# Side-chain substitutions in a minibinder against a Cro/Cl family regulator

The site on this Cro/Cl family transcriptional regulator from Nevskiales mixes hydrophobic side chains with charged residues and exposed backbone, spread over helices, strands and loops. A binder has to cover the greasy parts without stranding polar groups away from water. Here a 76-residue minibinder meets that problem one substitution at a time, and each variant is compared with the baseline, the best design so far. All structures and outcomes are computed, and no affinity is measured.

Target sequence: MIKSQLAIRMAERRIKIIDVVRATDIDRSTVTKLYHDKLKHLDLGALHKLCLLFGCNVEGIIRFETDEKGKGDDNA

Starting binder: SSELEEVIKAFREILKNPKSYPKEAIFIALSLLKRNPELVEELREEVEKIKDKKERKRAKEIFAEIKKLYELMRAS

A model of the two together, with the target as the first chain:
Amino acid sequence: MIKSQLAIRMAERRIKIIDVVRATDIDRSTVTKLYHDKLKHLDLGALHKLCLLFGCNVEGIIRFETDEKGKGDDNA
Amino acid sequence: SSELEEVIKAFREILKNPKSYPKEAIFIALSLLKRNPELVEELREEVEKIKDKKERKRAKEIFAEIKKLYELMRAS
Repeated sequence: MIKSQLAIRMAERRIKIIDVVRATDIDRSTVTKLYHDKLKHLDLGALHKLCLLFGCNVEGIIRFETDEKGKGDDNA
Repeated sequence: SSELEEVIKAFREILKNPKSYPKEAIFIALSLLKRNPELVEELREEVEKIKDKKERKRAKEIFAEIKKLYELMRAS
């Protein structure tokens, strides 16, 4: 399962959601959902801007986790 | 190659979405390209084969964005 790492990157730099919004011009709702790991769909331009902001590659923003069953997986 | 089939599949999942894309499809595509750099040109060639002009234009734009992210992964 692909998990957001945004909260970790922000904590490392001690910045808030509003700081990310101002620096990247990404919609606040999008940043907020990604911060809480609730965003399923991500714009590539937004991903690129986040990578540039934090000086990291894609794995610094989204990362594979081995938790296949996610909390909401009722089909298995 | 089976890796080429996998990256094309992930890219097609991205194309199904009008503005933003499943995190899993993005990550799969970038991971395959990172591990198999030769697939970047092969994917570009597949995009150029798309018959519909509107679909091809959109696919080219998305490919350009994926390539930007791929280049960040390679540089970092």

Substitutions always refer to the binder.

## I26M

I26, in binder helix 2, packs against target L42 and L44. With methionine, predicted affinity is far lower, and no reliable complex emerges. A flexible, unbranched chain may be a poor replacement for compact isoleucine against these leucines.

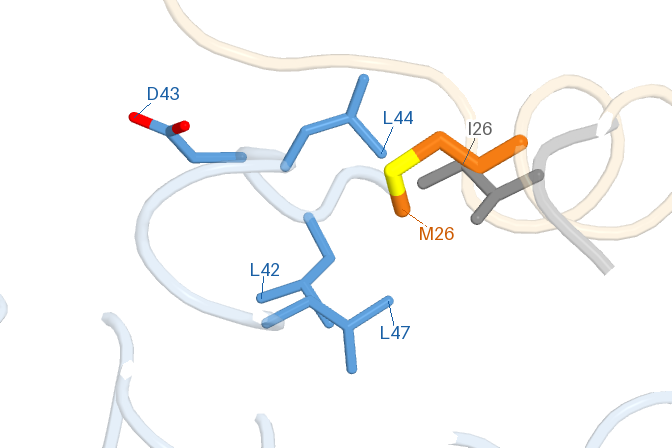
I26M near target L42, L44 and L47, with the old side chain gray, the new one orange and target residues blue. The close-ups each come from a single predicted structure, whose polar contacts are dashed; a bond that most other predictions lack is treated as absent in the text.

## E65A

E65, in binder helix 4, lies against target L44. The alanine variant is predicted to bind much more weakly. It still touches L44, and binder K23 gains a hydrogen bond to the backbone of target I2, so the contacts do not explain the drop.

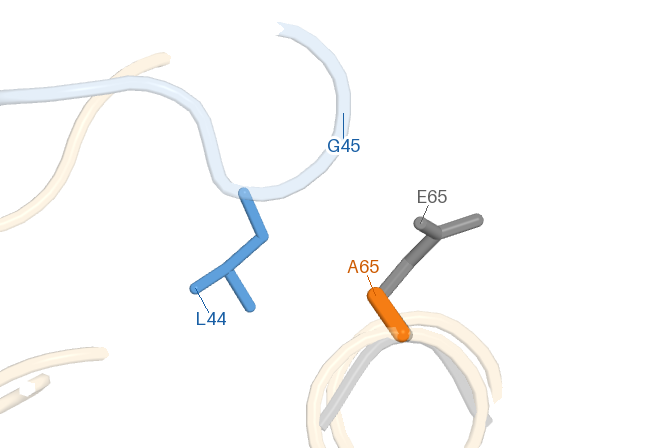
E65A beside target L44 and G45.

## L72F

Further along helix 4, L72 contacts target H48, C51 and L52. Phenylalanine ranks lower. The ring keeps those partners, but binder L69 loses target V58, suggesting that the added bulk disturbs neighboring packing.

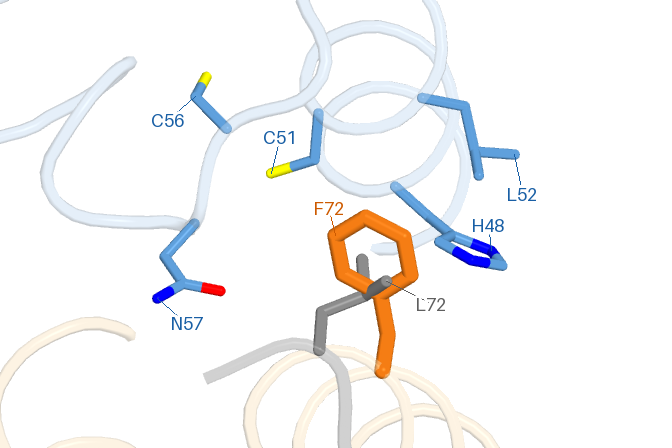
L72F among target H48, C51, L52, C56 and N57.

## M73V

M73, also in helix 4, rests on target N57 and V58. Valine is expected to hurt badly, and the binder's placement becomes uncertain. Its short, branched side chain may lack the reach needed here, and it is also less suited to a helix.

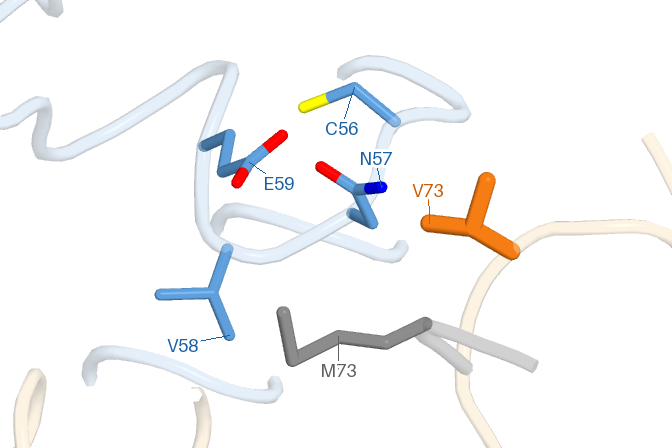
M73V overlaid on the baseline pose, near target N57, V58 and E59.

## S20Q

S20, in the loop before binder helix 2, touches target H41 and L42. Glutamine ranks far lower. Both contacts survive, and binder K23 even adds interactions, including a salt bridge to target D37. The contacts offer no clear cause for the loss.

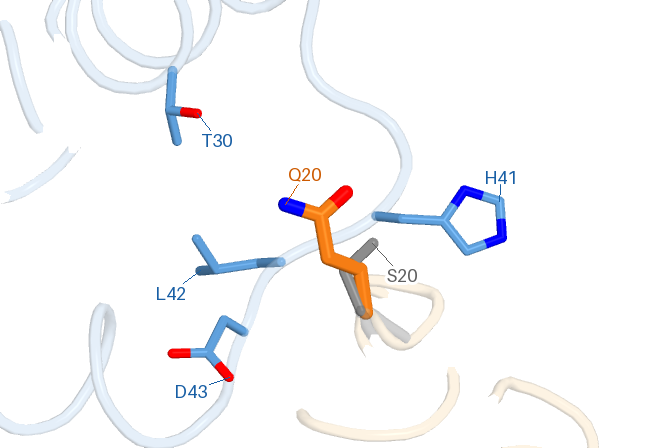
S20Q near target H41, L42 and D43.

## E65F

This variant puts an aromatic ring where binder E65 meets target L44. Predicted affinity falls sharply, leaving no dependable pose. Since alanine also fares poorly, glutamate may offer a useful combination that both lack: a carbon stem for the leucine and a charged tip for water.

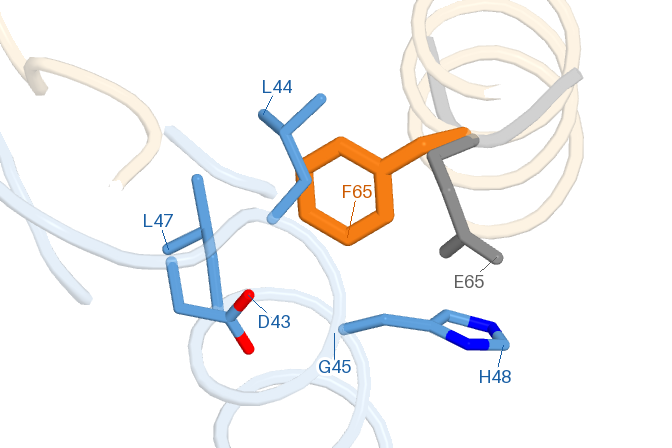
E65F overlaid on the baseline pose, near target L44, G45 and H48.

## Y21P

The binder loop residue Y21 packs on target L44 and forms a backbone-to-backbone hydrogen bond with target L42. The proline variant is predicted to bind more tightly and becomes the baseline.

P21 keeps the hydrogen bond and packs on L42, while binder I62 now reaches target L44 and binder K23 bonds to the backbone of target I2. Binder S20 loosens its contacts, and binder I26 leaves L42. Proline restricts backbone rotation, so it plausibly holds the loop in a shape suited to pairing with the target.

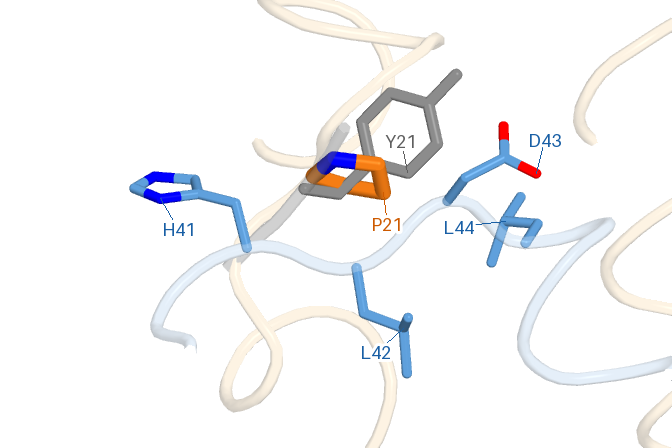
Y21P beside target H41, L42, D43 and L44.

## S20Y

Binder S20 now only grazes target H41 and L42. Replacing it with tyrosine lowers predicted affinity. The ring merely brushes those residues and target D43, apparently finding no pocket, and new contacts from binder K23 to target D37 and K40 do not compensate.

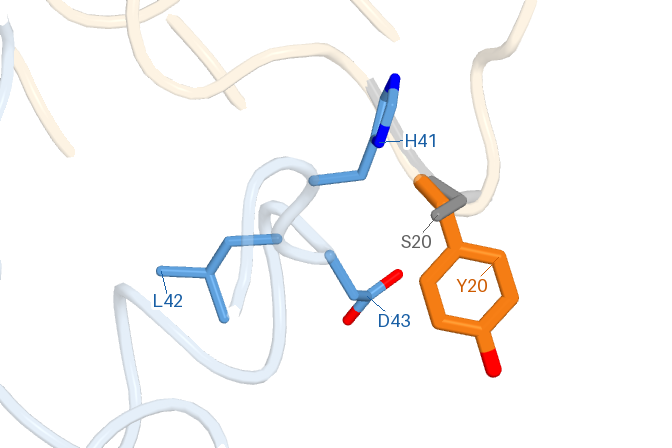
S20Y near target H41, L42 and D43.

## P22N

P22, in the same binder loop, packs against target H41. Asparagine is expected to hurt binding. It makes only glancing contact with target K40 and H41, so the loop probably loses both a nonpolar surface for the histidine and some rigidity.

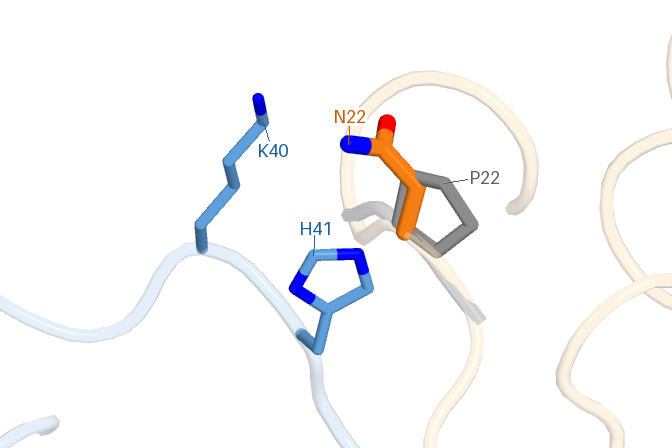
P22N beside target K40 and H41.

## L72S

In the current baseline, binder L72 sits against target H48, C51 and N57. With serine, the design is predicted to bind far more weakly. S72 hardly reaches target C51, C56 and N57, and binder I66 loses target L44. A small polar group likely leaves this patch underfilled.

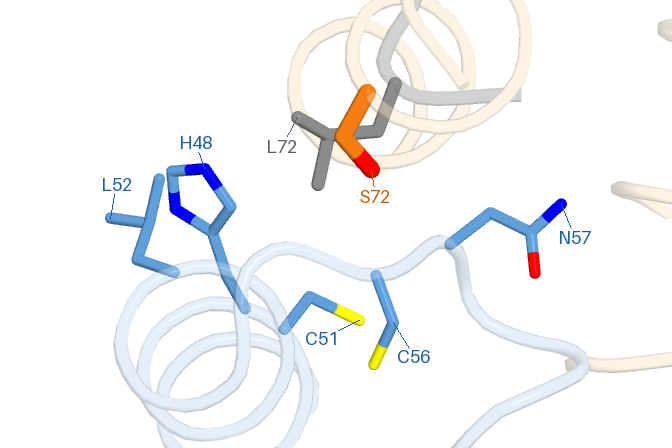
L72S among target H48, C51, C56 and N57.

## S20K

Lysine replaces binder S20, which lightly touches target H41 and L42. The variant ranks lower, although K20 packs on H41 and binder S76 gains contact with target N57. Glutamine, tyrosine and lysine all trail serine, hinting that the loop prefers a small residue here.

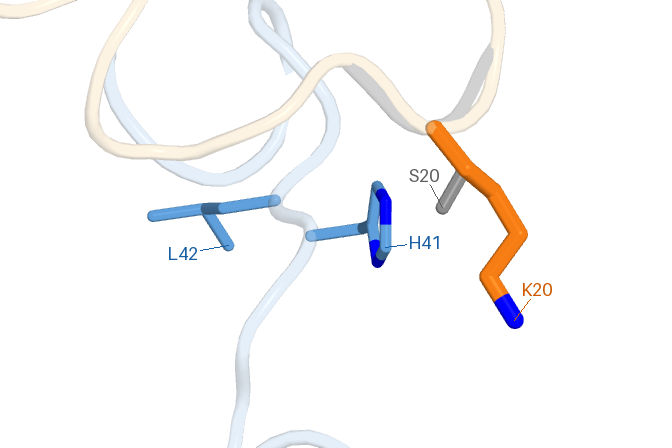
S20K near target H41 and L42.

## L30Q

L30, in binder helix 2, packs against target V58. Glutamine gives a much lower predicted affinity and no trustworthy binding arrangement. A likely cost is placing an amide against valine, whose side chain cannot replace the hydrogen bonds that water provides.

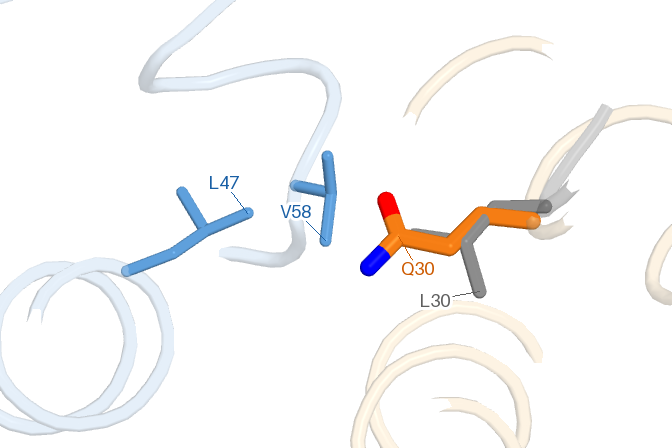
L30Q overlaid on the baseline pose, near target L47 and V58.

## F27Y

F27, also in helix 2, covers the target's strand residues I2, I62, R63 and F64. Tyrosine ranks higher and is carried forward alongside P21. Its ring stays on I2, R63 and F64, while the contact with target I62 drops away. The hydroxyl may suit a partly exposed edge, but no new hydrogen bond appears to account for the gain.

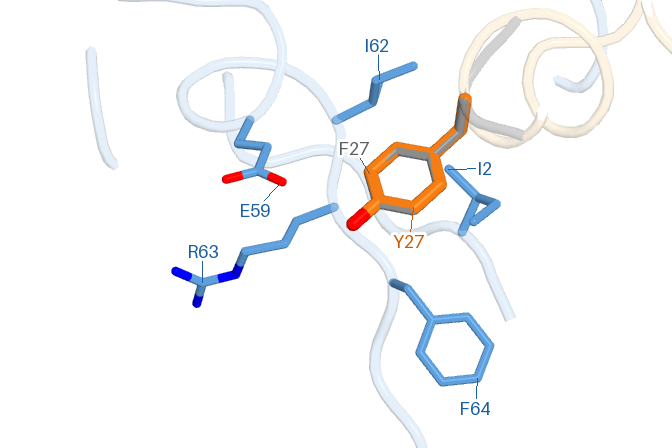
F27Y against target I2, I62, R63 and F64.

## K23I

K23, at the start of binder helix 2, packs on target I2, L39, K40 and I62. It also hydrogen-bonds to the backbones of I2 and L39, and pairs backbone to backbone with K40. Isoleucine raises predicted affinity and joins P21 and Y27 in the baseline.

I23 gives up the bonds to I2 and L39, but keeps the K40 backbone pairing and extends its packing to target H41 and L42. Filling this largely hydrophobic site seems to be worth more than burying a charge that makes hydrogen bonds.

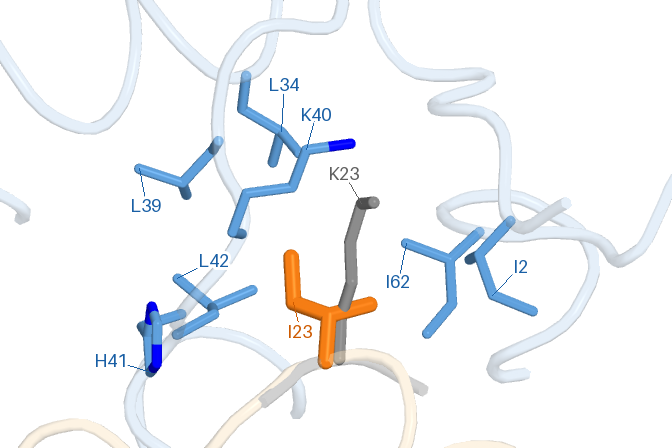
K23I among target I2, L39, K40, H41, L42 and I62.

## L72F on the P21+I23+Y27 baseline

Binder L72 now contacts target C51 and N57, and phenylalanine again takes its place. This time the variant ranks far lower. The ring touches target H48, C51, L52 and C56 but leaves N57. Despite the wider contact, its flat, rigid shape probably fits less well than leucine.

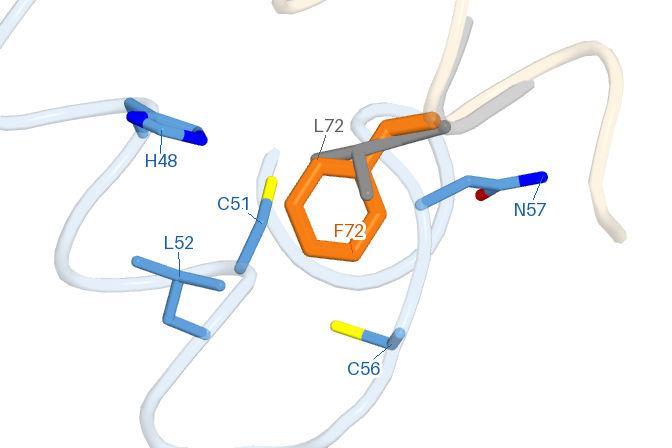
L72F among target H48, C51, L52, C56 and N57.

## L30F

Phenylalanine enlarges the side chain at binder L30, opposite target V58. Predicted binding is weaker. F30 keeps V58, but binder I62 and I66 lose target L44, which binder L69 picks up, and binder M73 loses target E59. The ring may be nudging helix 4 out of place.

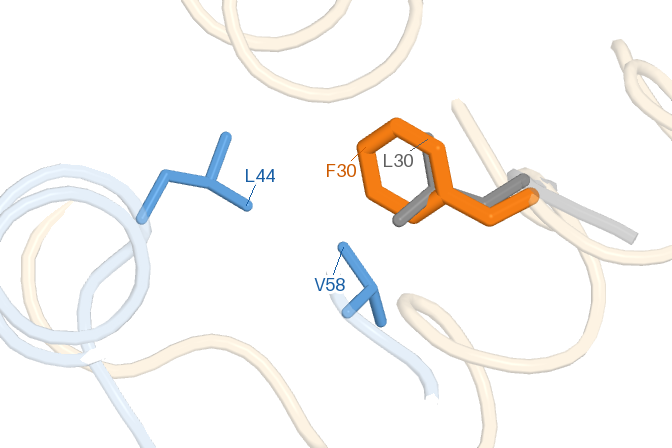
L30F near target L44 and V58.

## I23D

Binder I23 packs on target I2, I62 and the loop from L39 to L42. Aspartate is expected to hurt severely. The backbone bond to target K40 remains, but packing shrinks to I2 and K40. A short carboxylate probably covers too little of the site and is costly to pull out of water.

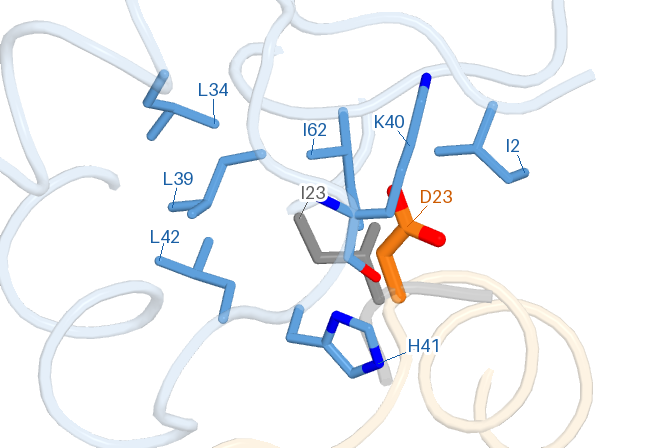
I23D among target I2, L39, K40, L42 and I62.

## M73H

Binder M73 now lies against target N57 and E59. With histidine, predicted affinity is essentially unchanged, and the baseline keeps methionine. H73 touches N57 alone, and binder K34 loses its salt bridge to target E59. Meanwhile binder Y27 reaches E59 and binder L69 reaches target L44, perhaps offsetting those losses. Given the valine result, reach may matter more here than hydrophobicity.

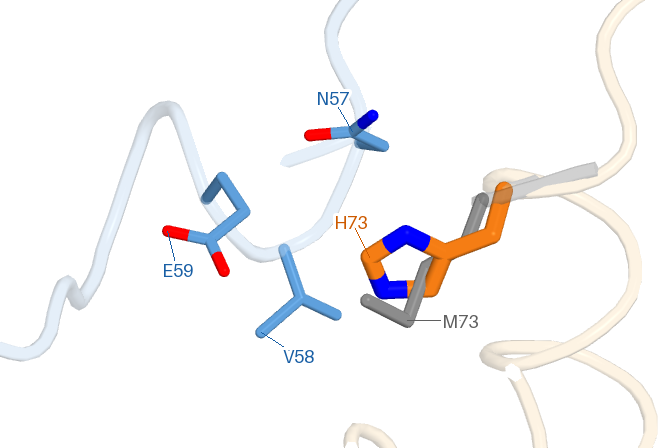
M73H near target N57, V58 and E59.

## L72H

Histidine replaces binder L72 against target C51 and N57. The variant is predicted to bind much more weakly. H72 keeps C51 and forms a hydrogen bond to the backbone of target C56, but binder I66 loses target L44 and binder M73 loses target E59. As with phenylalanine and serine, a departure from leucine's shape seems to unsettle the packing of helix 4.

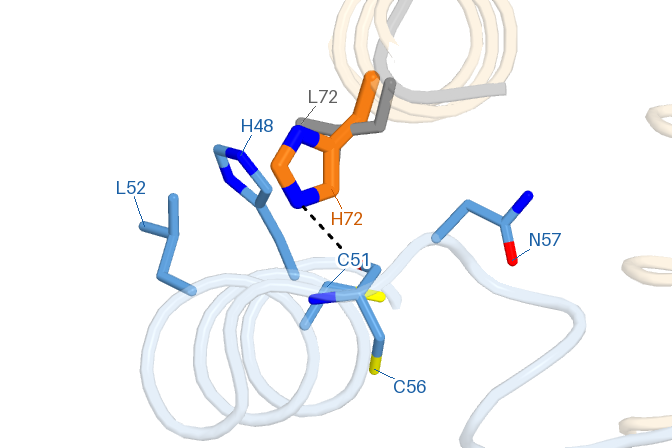
L72H among target H48, C51, C56 and N57.

## What this target asks of a binder

The best design is Y21P+K23I+F27Y. It ranks far above the start, and its interface is predicted with confidence.

Final binder: SSELEEVIKAFREILKNPKSPPIEAIYIALSLLKRNPELVEELREEVEKIKDKKERKRAKEIFAEIKKLYELMRAS

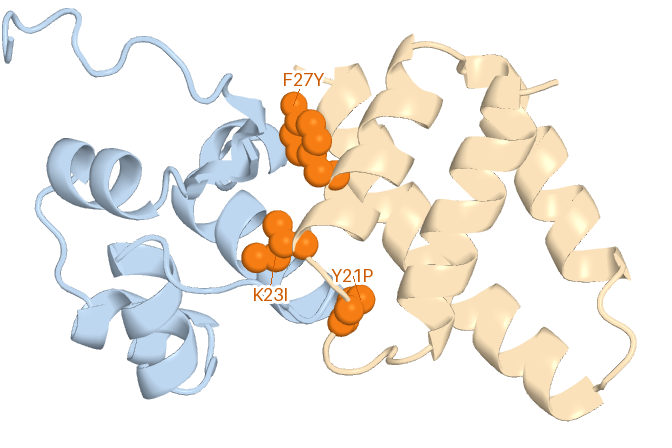
The final complex, with the target pale blue, the binder pale orange and the Y21P, K23I and F27Y side chains as orange spheres.

At the target's L39 to L42 loop, the predictions favor backbone pairing supported by rigid binder residues, with prolines at 21 and 22 and a small serine at 20. Binder position 23 does best with a branched hydrophobe reaching target I2, L39, L42 and I62. Position 27 favors tyrosine over phenylalanine on the target's strands.

Around the target's helices, the models favor aliphatic side chains of the right size: binder I26 on target L44, binder L30 on target V58, and binder L72 on target C51 and N57. Binder E65 is preferred beside L44, and position 73 accepts methionine or histidine. Binder I62, I66, K68 and L69, the K34 salt bridge to target E59, and the S76 hydrogen bond to target N57 complete the modelled interface, though none is tested by substitution.

The predictions argue against charge at binder position 23, polar groups or rings at 30 and 72, larger residues at 20, methionine at 26, alanine or phenylalanine at 65, and valine at 73. An added hydrogen bond or salt bridge does not by itself raise predicted affinity, and preserving the surrounding packing appears to matter more.